# Fitting an antibody to a greasy, charge-rimmed helical surface

This site posed a mixed chemical problem: exposed hydrophobic and aromatic side chains lay beside lysines and glutamates, so a binder had to cover the former without stranding the latter. The target was an antitoxin Xre/MbcA/ParS-like toxin-binding domain-containing protein from Shewanella, and the binder an antibody Fv.

Target: MSTAHTNYQELKNALKCFFSVEEQMYLIPILLSWAGNAEKAMFWFNHQKIPAFGGQTAKLVCENGNQTLFMEYIHSAELGGYA

Starting design: VH: QVQLVQSGAEVKKPGASVKVSCKASGYIFPYSYPSWVRQAPGQGLEWMGVIITPDNIIYAQKLQGRVTMTTDTSTSTAYMELRSLRSDDTAVYYCARALSRIIYVWGQGTTVTVSS VL: DIQMTQSPSSLSASVGDRVTITCRASEDINYFLSWYQQKPGKAPKLLIYAADDLYTGVPSRFSGSGSGTDFTLTISSLQPEDFATYYCQQYSKYTTFGQGTKLEIK

In silico complex, binder last:
Amino acid sequence: MSTAHTNYQELKNALKCFFSVEEQMYLIPILLSWAGNAEKAMFWFNHQKIPAFGGQTAKLVCENGNQTLFMEYIHSAELGGYA
Amino acid sequence: QVQLVQSGAEVKKPGASVKVSCKASGYIFPYSYPSWVRQAPGQGLEWMGVIITPDNIIYAQKLQGRVTMTTDTSTSTAYMELRSLRSDDTAVYYCARALSRIIYVWGQGTTVTVSS
Amino acid sequence: DIQMTQSPSSLSASVGDRVTITCRASEDINYFLSWYQQKPGKAPKLLIYAADDLYTGVPSRFSGSGSGTDFTLTISSLQPEDFATYYCQQYSKYTTFGQGTKLEIK
Repeated sequence: MSTAHTNYQELKNALKCFFSVEEQMYLIPILLSWAGNAEKAMFWFNHQKIPAFGGQTAKLVCENGNQTLFMEYIHSAELGGYA
Repeated sequence: QVQLVQSGAEVKKPGASVKVSCKASGYIFPYSYPSWVRQAPGQGLEWMGVIITPDNIIYAQKLQGRVTMTTDTSTSTAYMELRSLRSDDTAVYYCARALSRIIYVWGQGTTVTVSS
Repeated sequence: DIQMTQSPSSLSASVGDRVTITCRASEDINYFLSWYQQKPGKAPKLLIYAADDLYTGVPSRFSGSGSGTDFTLTISSLQPEDFATYYCQQYSKYTTFGQGTKLEIK
């Protein structure tokens, strides 16, 4: 990955209205690893439709109050991150 | 926030084993994992491993075969056992909890002294 | 394994000084770096995660920067309580700590 991206703060700001500090600390490294940088992670969060949520984006899932379901989705996909 | 309290100091002979406990109290974030780090006198921090689930434990390569990490969820306690102790295992042993891979909470440390 | 090299290994500074400590990774670790403060006889404390994110309760005089392989911790105006040893930690692939930087009072 190239340089630190100016969108990092935008990603953090987008997540902090939906998630606690601990949830952000858990989520941000995962999203950055999956997407490659903060700009791509923010694009995914805002625009990528997720089949498991009936085609909702992550943002829409969170706006509808389903953050716990989103956290469980991320957790189940991440369990192999150490391996 | 979670607090981690460890068992007391231990003095052991070479060849013995030591088991250090770490009790968590307060709110335990569900996606956090017990981890262990040690620090020899005057030295830096050495990661020992992480417990992702009771059946998925990752040990530092140098300690593979000598260390066992376990948990007891009913008491919110993590354990680290180091076998076949040598004098260079003398260290402060810290339990910790990690979010994803970020160590964000540390116990007070347990001094283990291995002397003949 | 990813090796983390800190510079300097020690330094002396006065209250009020601006201090910079660096950490270099042996391979690209993106933003996956944290900084810890450890005082003698105490456990480490998290200061910064994700290279530049201040952890809850950490004074704003602490800041982090960098990505890829080169990272910096800066203390803008040293306070008496900041004399400690500082460690970086990468969490891109397993976990590796830097060897530490001891910050002493001049």

Numbering runs sequentially along each chain. All structures and outcomes came from computation, not from an assay.

## The light-chain edge and CDR-H3

Light-chain Y31N, in CDR-L1, greatly improved predicted affinity. The tyrosine had packed against target A4 and hydrogen-bonded to the H5 backbone, whereas asparagine only grazed Y8 and L32. Meanwhile, heavy-chain Y31 gained packing and a hydrogen bond with target E72, so the benefit may have been indirect. This became the working design.

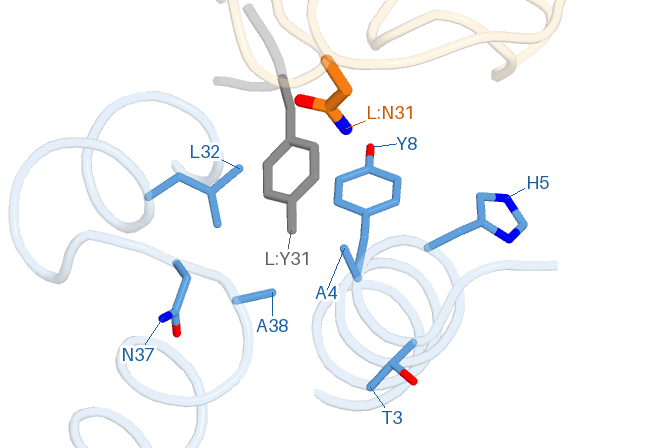
Light-chain Y31N near target A4, H5 and Y8, with the old side chain gray, the new one orange and target residues blue. Each close-up shows one of several predicted models, with close polar atoms joined by dashes; the text follows the consensus of the predictions, so the two can differ.

Light-chain N31D, D53Y and Y94R, one in each CDR, together fell far short of the working design in the model. D31 hydrogen-bonded to target Y8, while R94 found no stable partner. Y53 packed against target Y8, K12 and I28 but forfeited aspartate's salt bridge to K12, one plausible cost among several.

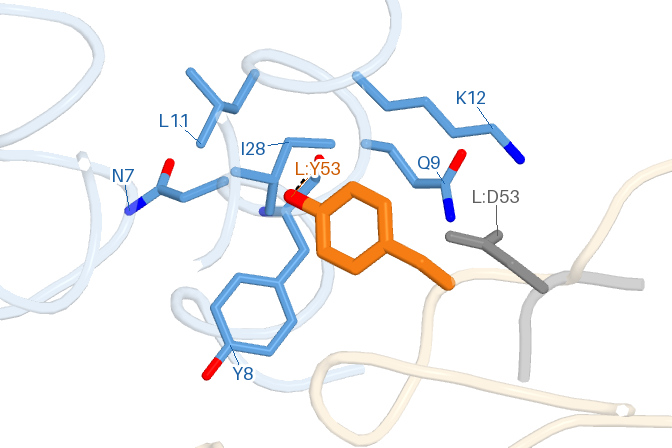
Light-chain D53Y beside target Y8, K12 and I28.

Heavy-chain R101I, in CDR-H3, registered as a large predicted affinity loss. Arginine had hydrogen-bonded to target S33, which isoleucine's side chain cannot do. The complex could no longer be placed reliably, leaving the structural cause uncertain.

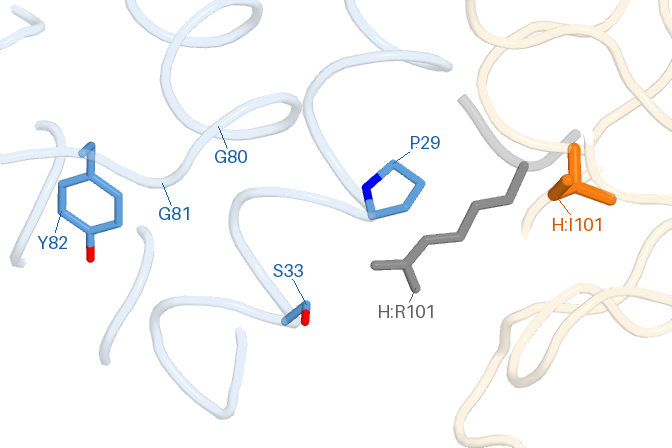
Heavy-chain R101I near target P29, S33 and Y82.

## CDR-H2 and the acidic light-chain patch

The next design combined heavy-chain Y33I (CDR-H1) and V50Y (CDR-H2) with light-chain D53V. Predicted binding was sharply diminished. Heavy-chain I33 and Y50 made no lasting contact, where valine had packed on target Y82. Light-chain V53 still touched target K12, but lacked the carboxylate needed for the salt bridge and the hydrogen bond to Y8.

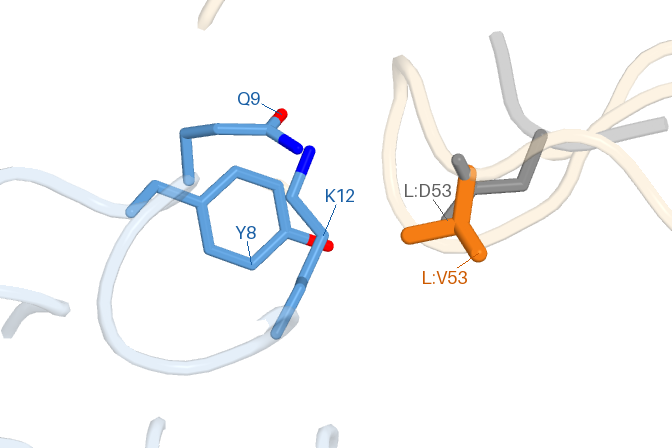
Light-chain D53V beside target Y8 and K12.

Heavy-chain V50Y with N56R, both in CDR-H2, improved predicted affinity. Y50 again lost contact, but R56 packed on target Y82, where asparagine had merely brushed L79. Arginine's flat, charged end suits an aromatic ring, although neither swap was tested alone. Heavy-chain S100 also gained a hydrogen bond to the target Y26 backbone. Both swaps entered the working design.

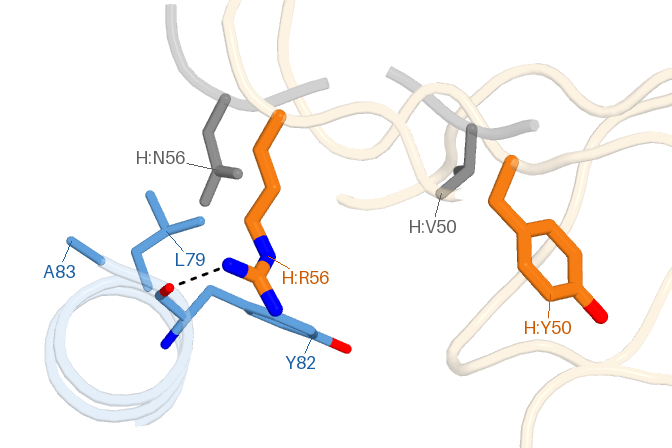
Heavy-chain N56R and V50Y near target L79, Y82 and A83.

Light-chain N31D, now alone, badly underperformed the working design in the prediction. Aspartate packed on target Y8, and light-chain D52 gained a salt bridge to K12, but light-chain D53 lost its hold on Y8. Another negative charge may have unsettled this already acidic patch.

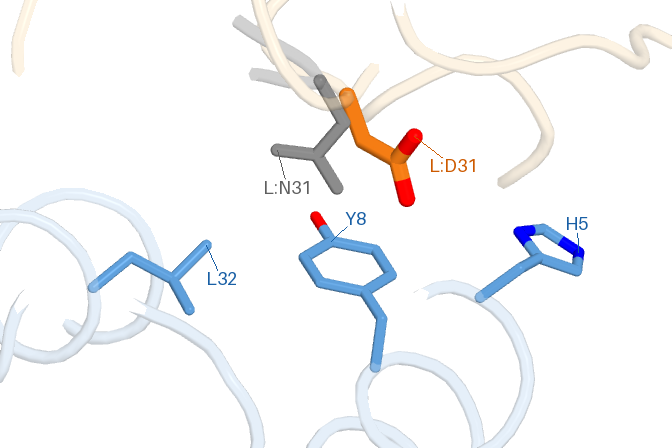
Light-chain N31D near target H5, Y8 and L32.

## Around target M25 and Y82

Heavy-chain R101Q and Y104F, both in CDR-H3, brought a large computed loss of affinity. Glutamine lost arginine's faint contact with target Y82, while phenylalanine kept tyrosine's packing on M25. These small changes hardly explained the drop, though replacing R101 had also been costly before.

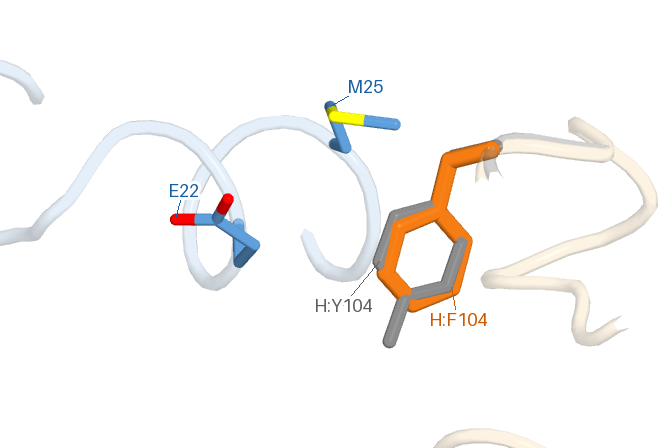
Heavy-chain Y104F beside target E22 and M25.

Heavy-chain I52L and R56Y were examined with light-chain framework swap Y49V. Modelled binding was greatly reduced. Both CDR-H2 positions let go of target Y82, and the short valine scarcely reached M25, on which tyrosine had packed. Either loss of coverage could have mattered.

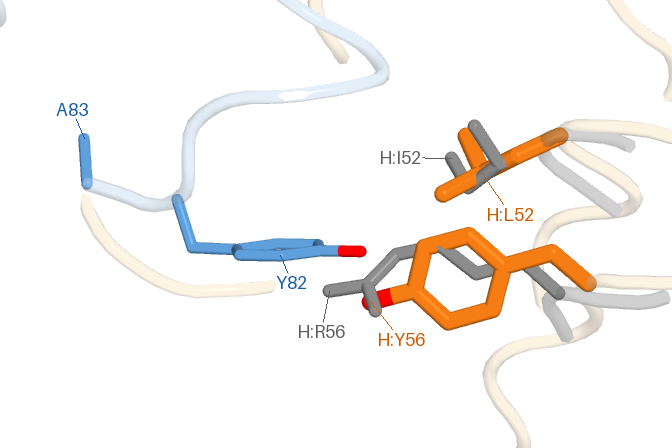
Heavy-chain R56Y and I52L near target Y82 and A83.

Heavy-chain R56S, L99R and S100L severely weakened predicted affinity, and no dependable pose emerged. Previously, R56 had packed on target Y82, L99 on E22, M25 and Y26, and S100 on Y26 and P29. Adding charge and bulk to this closely packed stretch of CDR-H3 may have disrupted the fit.

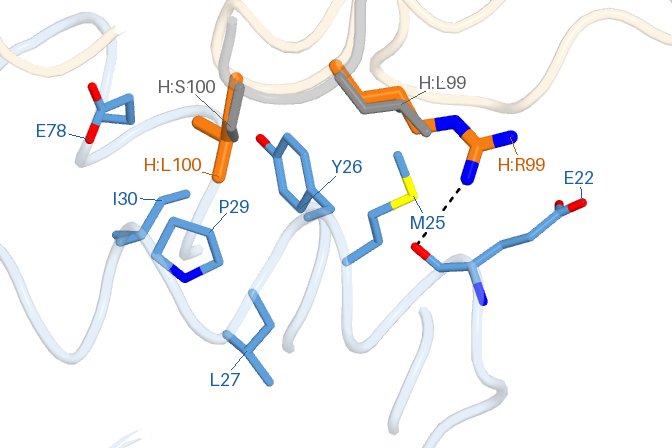
Heavy-chain S100L and L99R near target E22, M25, Y26 and P29.

Light-chain Y49Q was predicted to trail the working design by a wide margin. Glutamine still packed on target M25, so no lost contact accounted for the result. Methionine often lies favorably against aromatic rings, and a flexible amide was probably a poor substitute.

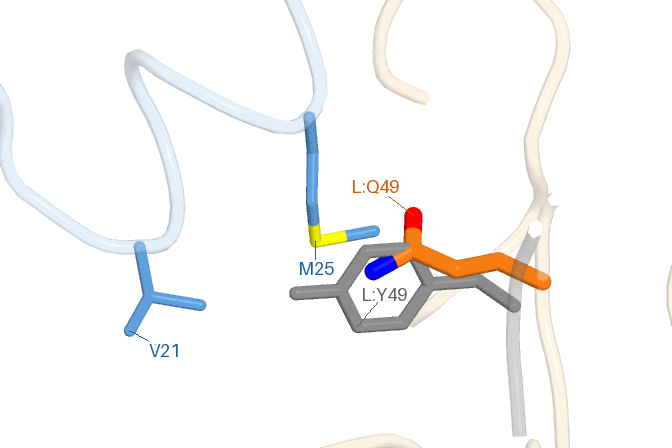
Light-chain Y49Q beside target V21 and M25.

## The CDR1 loops and their neighbors

Heavy-chain Y31S and R56F with light-chain N31L produced a steep predicted affinity loss. In CDR-H1, serine kept contact with target Y26 and hydrogen-bonded to H75, but lost tyrosine's packing on M71 and H75. Heavy-chain F56 left target Y82, while light-chain L31 packed on Y8. Their separate effects remained unresolved.

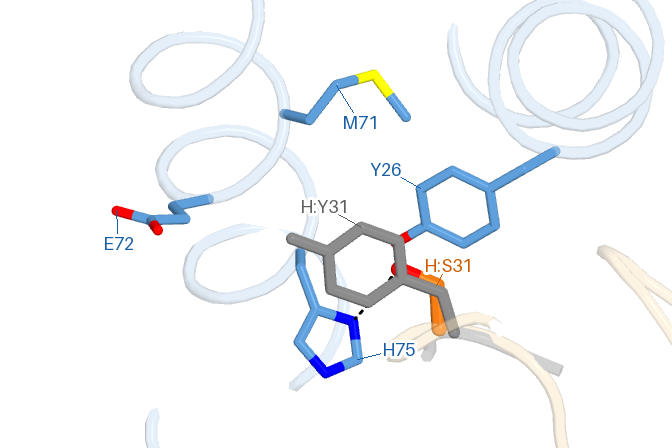
Heavy-chain Y31S near target Y26, M71 and H75.

With light-chain F32P, in CDR-L1, predicted binding was strongly diminished. Phenylalanine had covered target P29 and L32, whereas proline held neither. Its short reach was a likely cause, and its constrained backbone may also have distorted the loop.

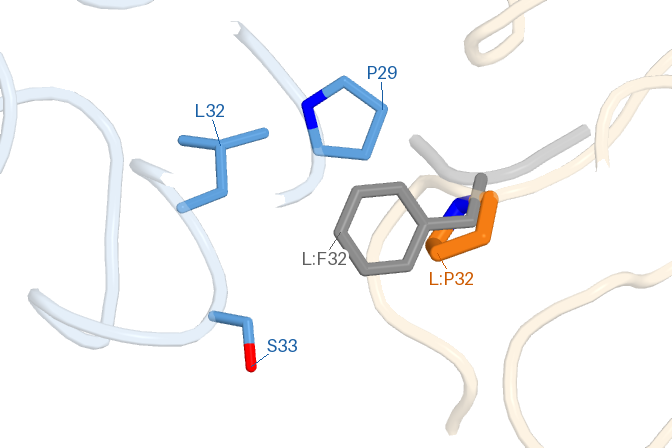
Light-chain F32P near target P29, L32 and S33.

Light-chain F32M weakened predicted affinity, though less severely. Methionine retained target L32 but lost P29. Taken with the proline result, this suggested that hydrophobic reach helped, and that a broad ring covered this patch better.

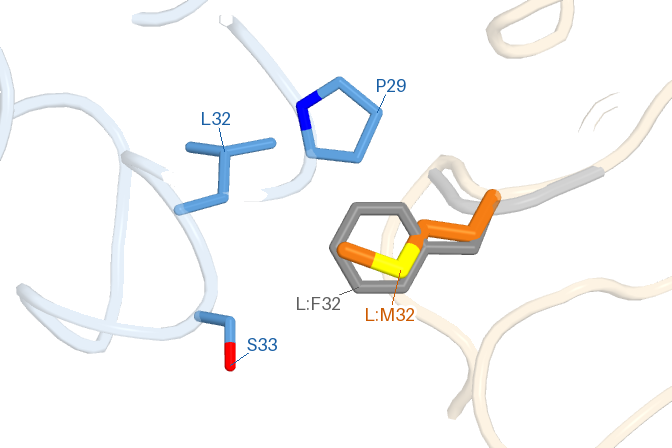
Light-chain F32M near target P29, L32 and S33.

Heavy-chain L99I with light-chain N31Y and Y49F outperformed the working design in the model. Isoleucine kept leucine's contacts with target E22, M25 and Y26. The restored tyrosine now packed on target Y8, and F49 covered V21 as well as M25, plausibly suiting that nonpolar pair. Light-chain D52 gained a hydrogen bond to target Q9 and a salt bridge to K12, while D53 lost its hydrogen bond to Y8. No swap could be credited alone, and all three were carried forward.

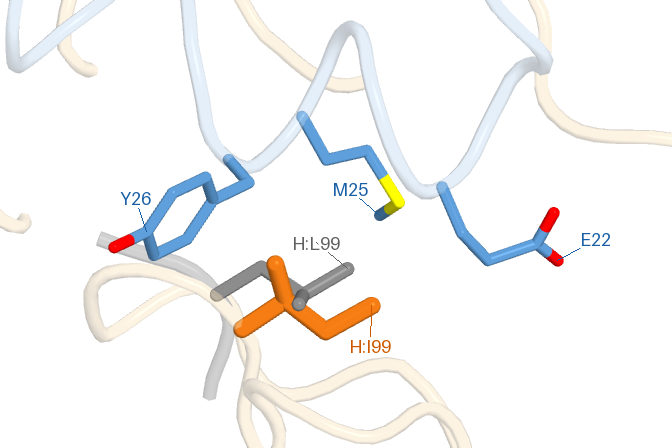
Heavy-chain L99I against target E22, M25 and Y26.

## CDR-L3 and the rim

Light-chain Y91F, in CDR-L3, left predicted affinity about unchanged. A backbone hydrogen bond with target Y82 gave way to packing on P29, perhaps an even trade, and the hydroxyl appeared dispensable. The working design kept tyrosine.

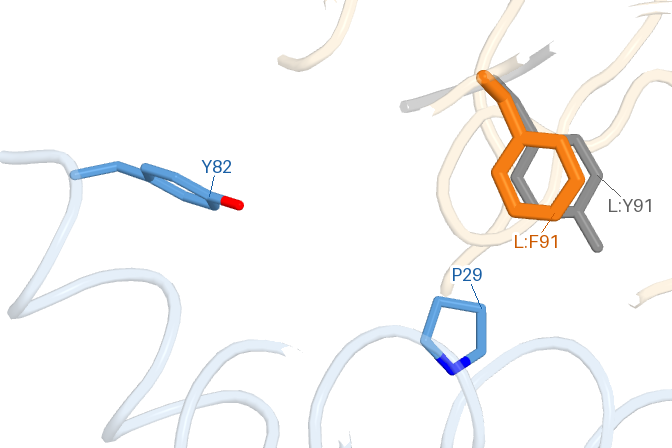
Light-chain Y91F near target P29 and Y82.

Heavy-chain F29Q was examined with light-chain Y31S and Y91L. Computed binding was much reduced. In CDR-H1, glutamine touched only target E22, where phenylalanine had also covered E23 and Y26. Light-chain S31 still met target Y8, but L91 made no persistent contact. Removing these rings together probably stripped away too much packing surface.

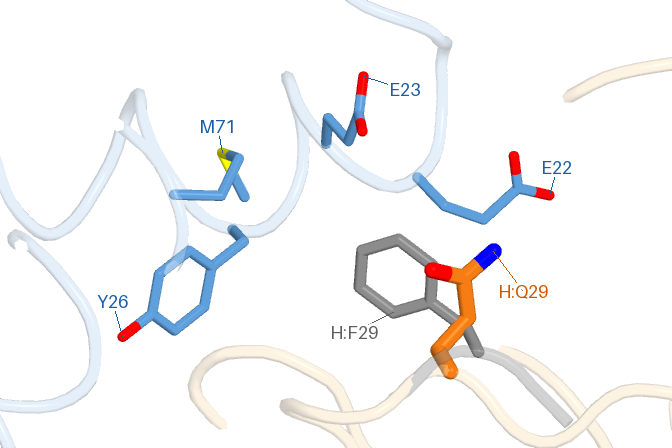
Heavy-chain F29Q near target E22, E23 and Y26.

## What the target wants

The best design overall carried heavy-chain V50Y, N56R and L99I and light-chain Y49F, with light-chain position 31 back at tyrosine. Its modelled interface was confident, and it was predicted to bind far better than the starting design.

Final design: VH: QVQLVQSGAEVKKPGASVKVSCKASGYIFPYSYPSWVRQAPGQGLEWMGYIITPDRIIYAQKLQGRVTMTTDTSTSTAYMELRSLRSDDTAVYYCARAISRIIYVWGQGTTVTVSS VL: DIQMTQSPSSLSASVGDRVTITCRASEDINYFLSWYQQKPGKAPKLLIFAADDLYTGVPSRFSGSGSGTDFTLTISSLQPEDFATYYCQQYSKYTTFGQGTKLEIK

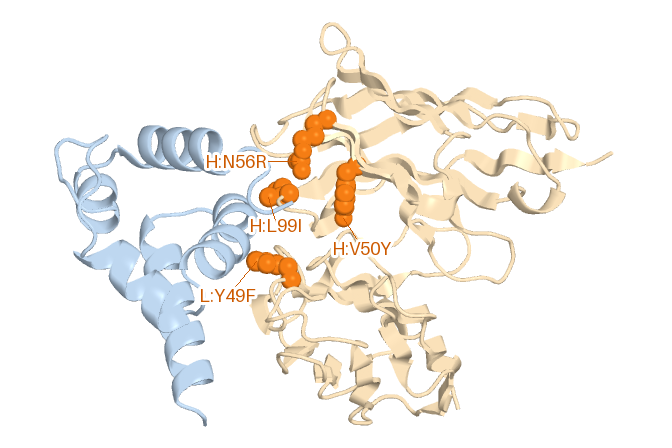
The final complex, with the target pale blue, the binder pale orange and side chains that differ from the start as orange spheres.

The predictions favored broad hydrophobic coverage of the target helix spanning V21 to L32. Single swaps most clearly supported aromatic rings at light-chain 49, against target M25, and light-chain 32, against P29 and L32. Heavy-chain I99, I102 and Y104 also surrounded M25, while the rings of heavy-chain F29 and Y31 met Y26, as did the small, polar S100.

At the edges, the predictions favored arginine at heavy-chain 101, near target Y82 and A83. Evidence for heavy-chain R56, and for light-chain D53 opposite target K12 and K16, came only from combined swaps. Light-chain 91 accepted tyrosine or phenylalanine, and light-chain 31 served with asparagine or tyrosine in different backgrounds.

The changes to avoid, by these predictions, were aspartate at light-chain 31, loss of the rings at light-chain 32 and 49, and replacement of heavy-chain R101.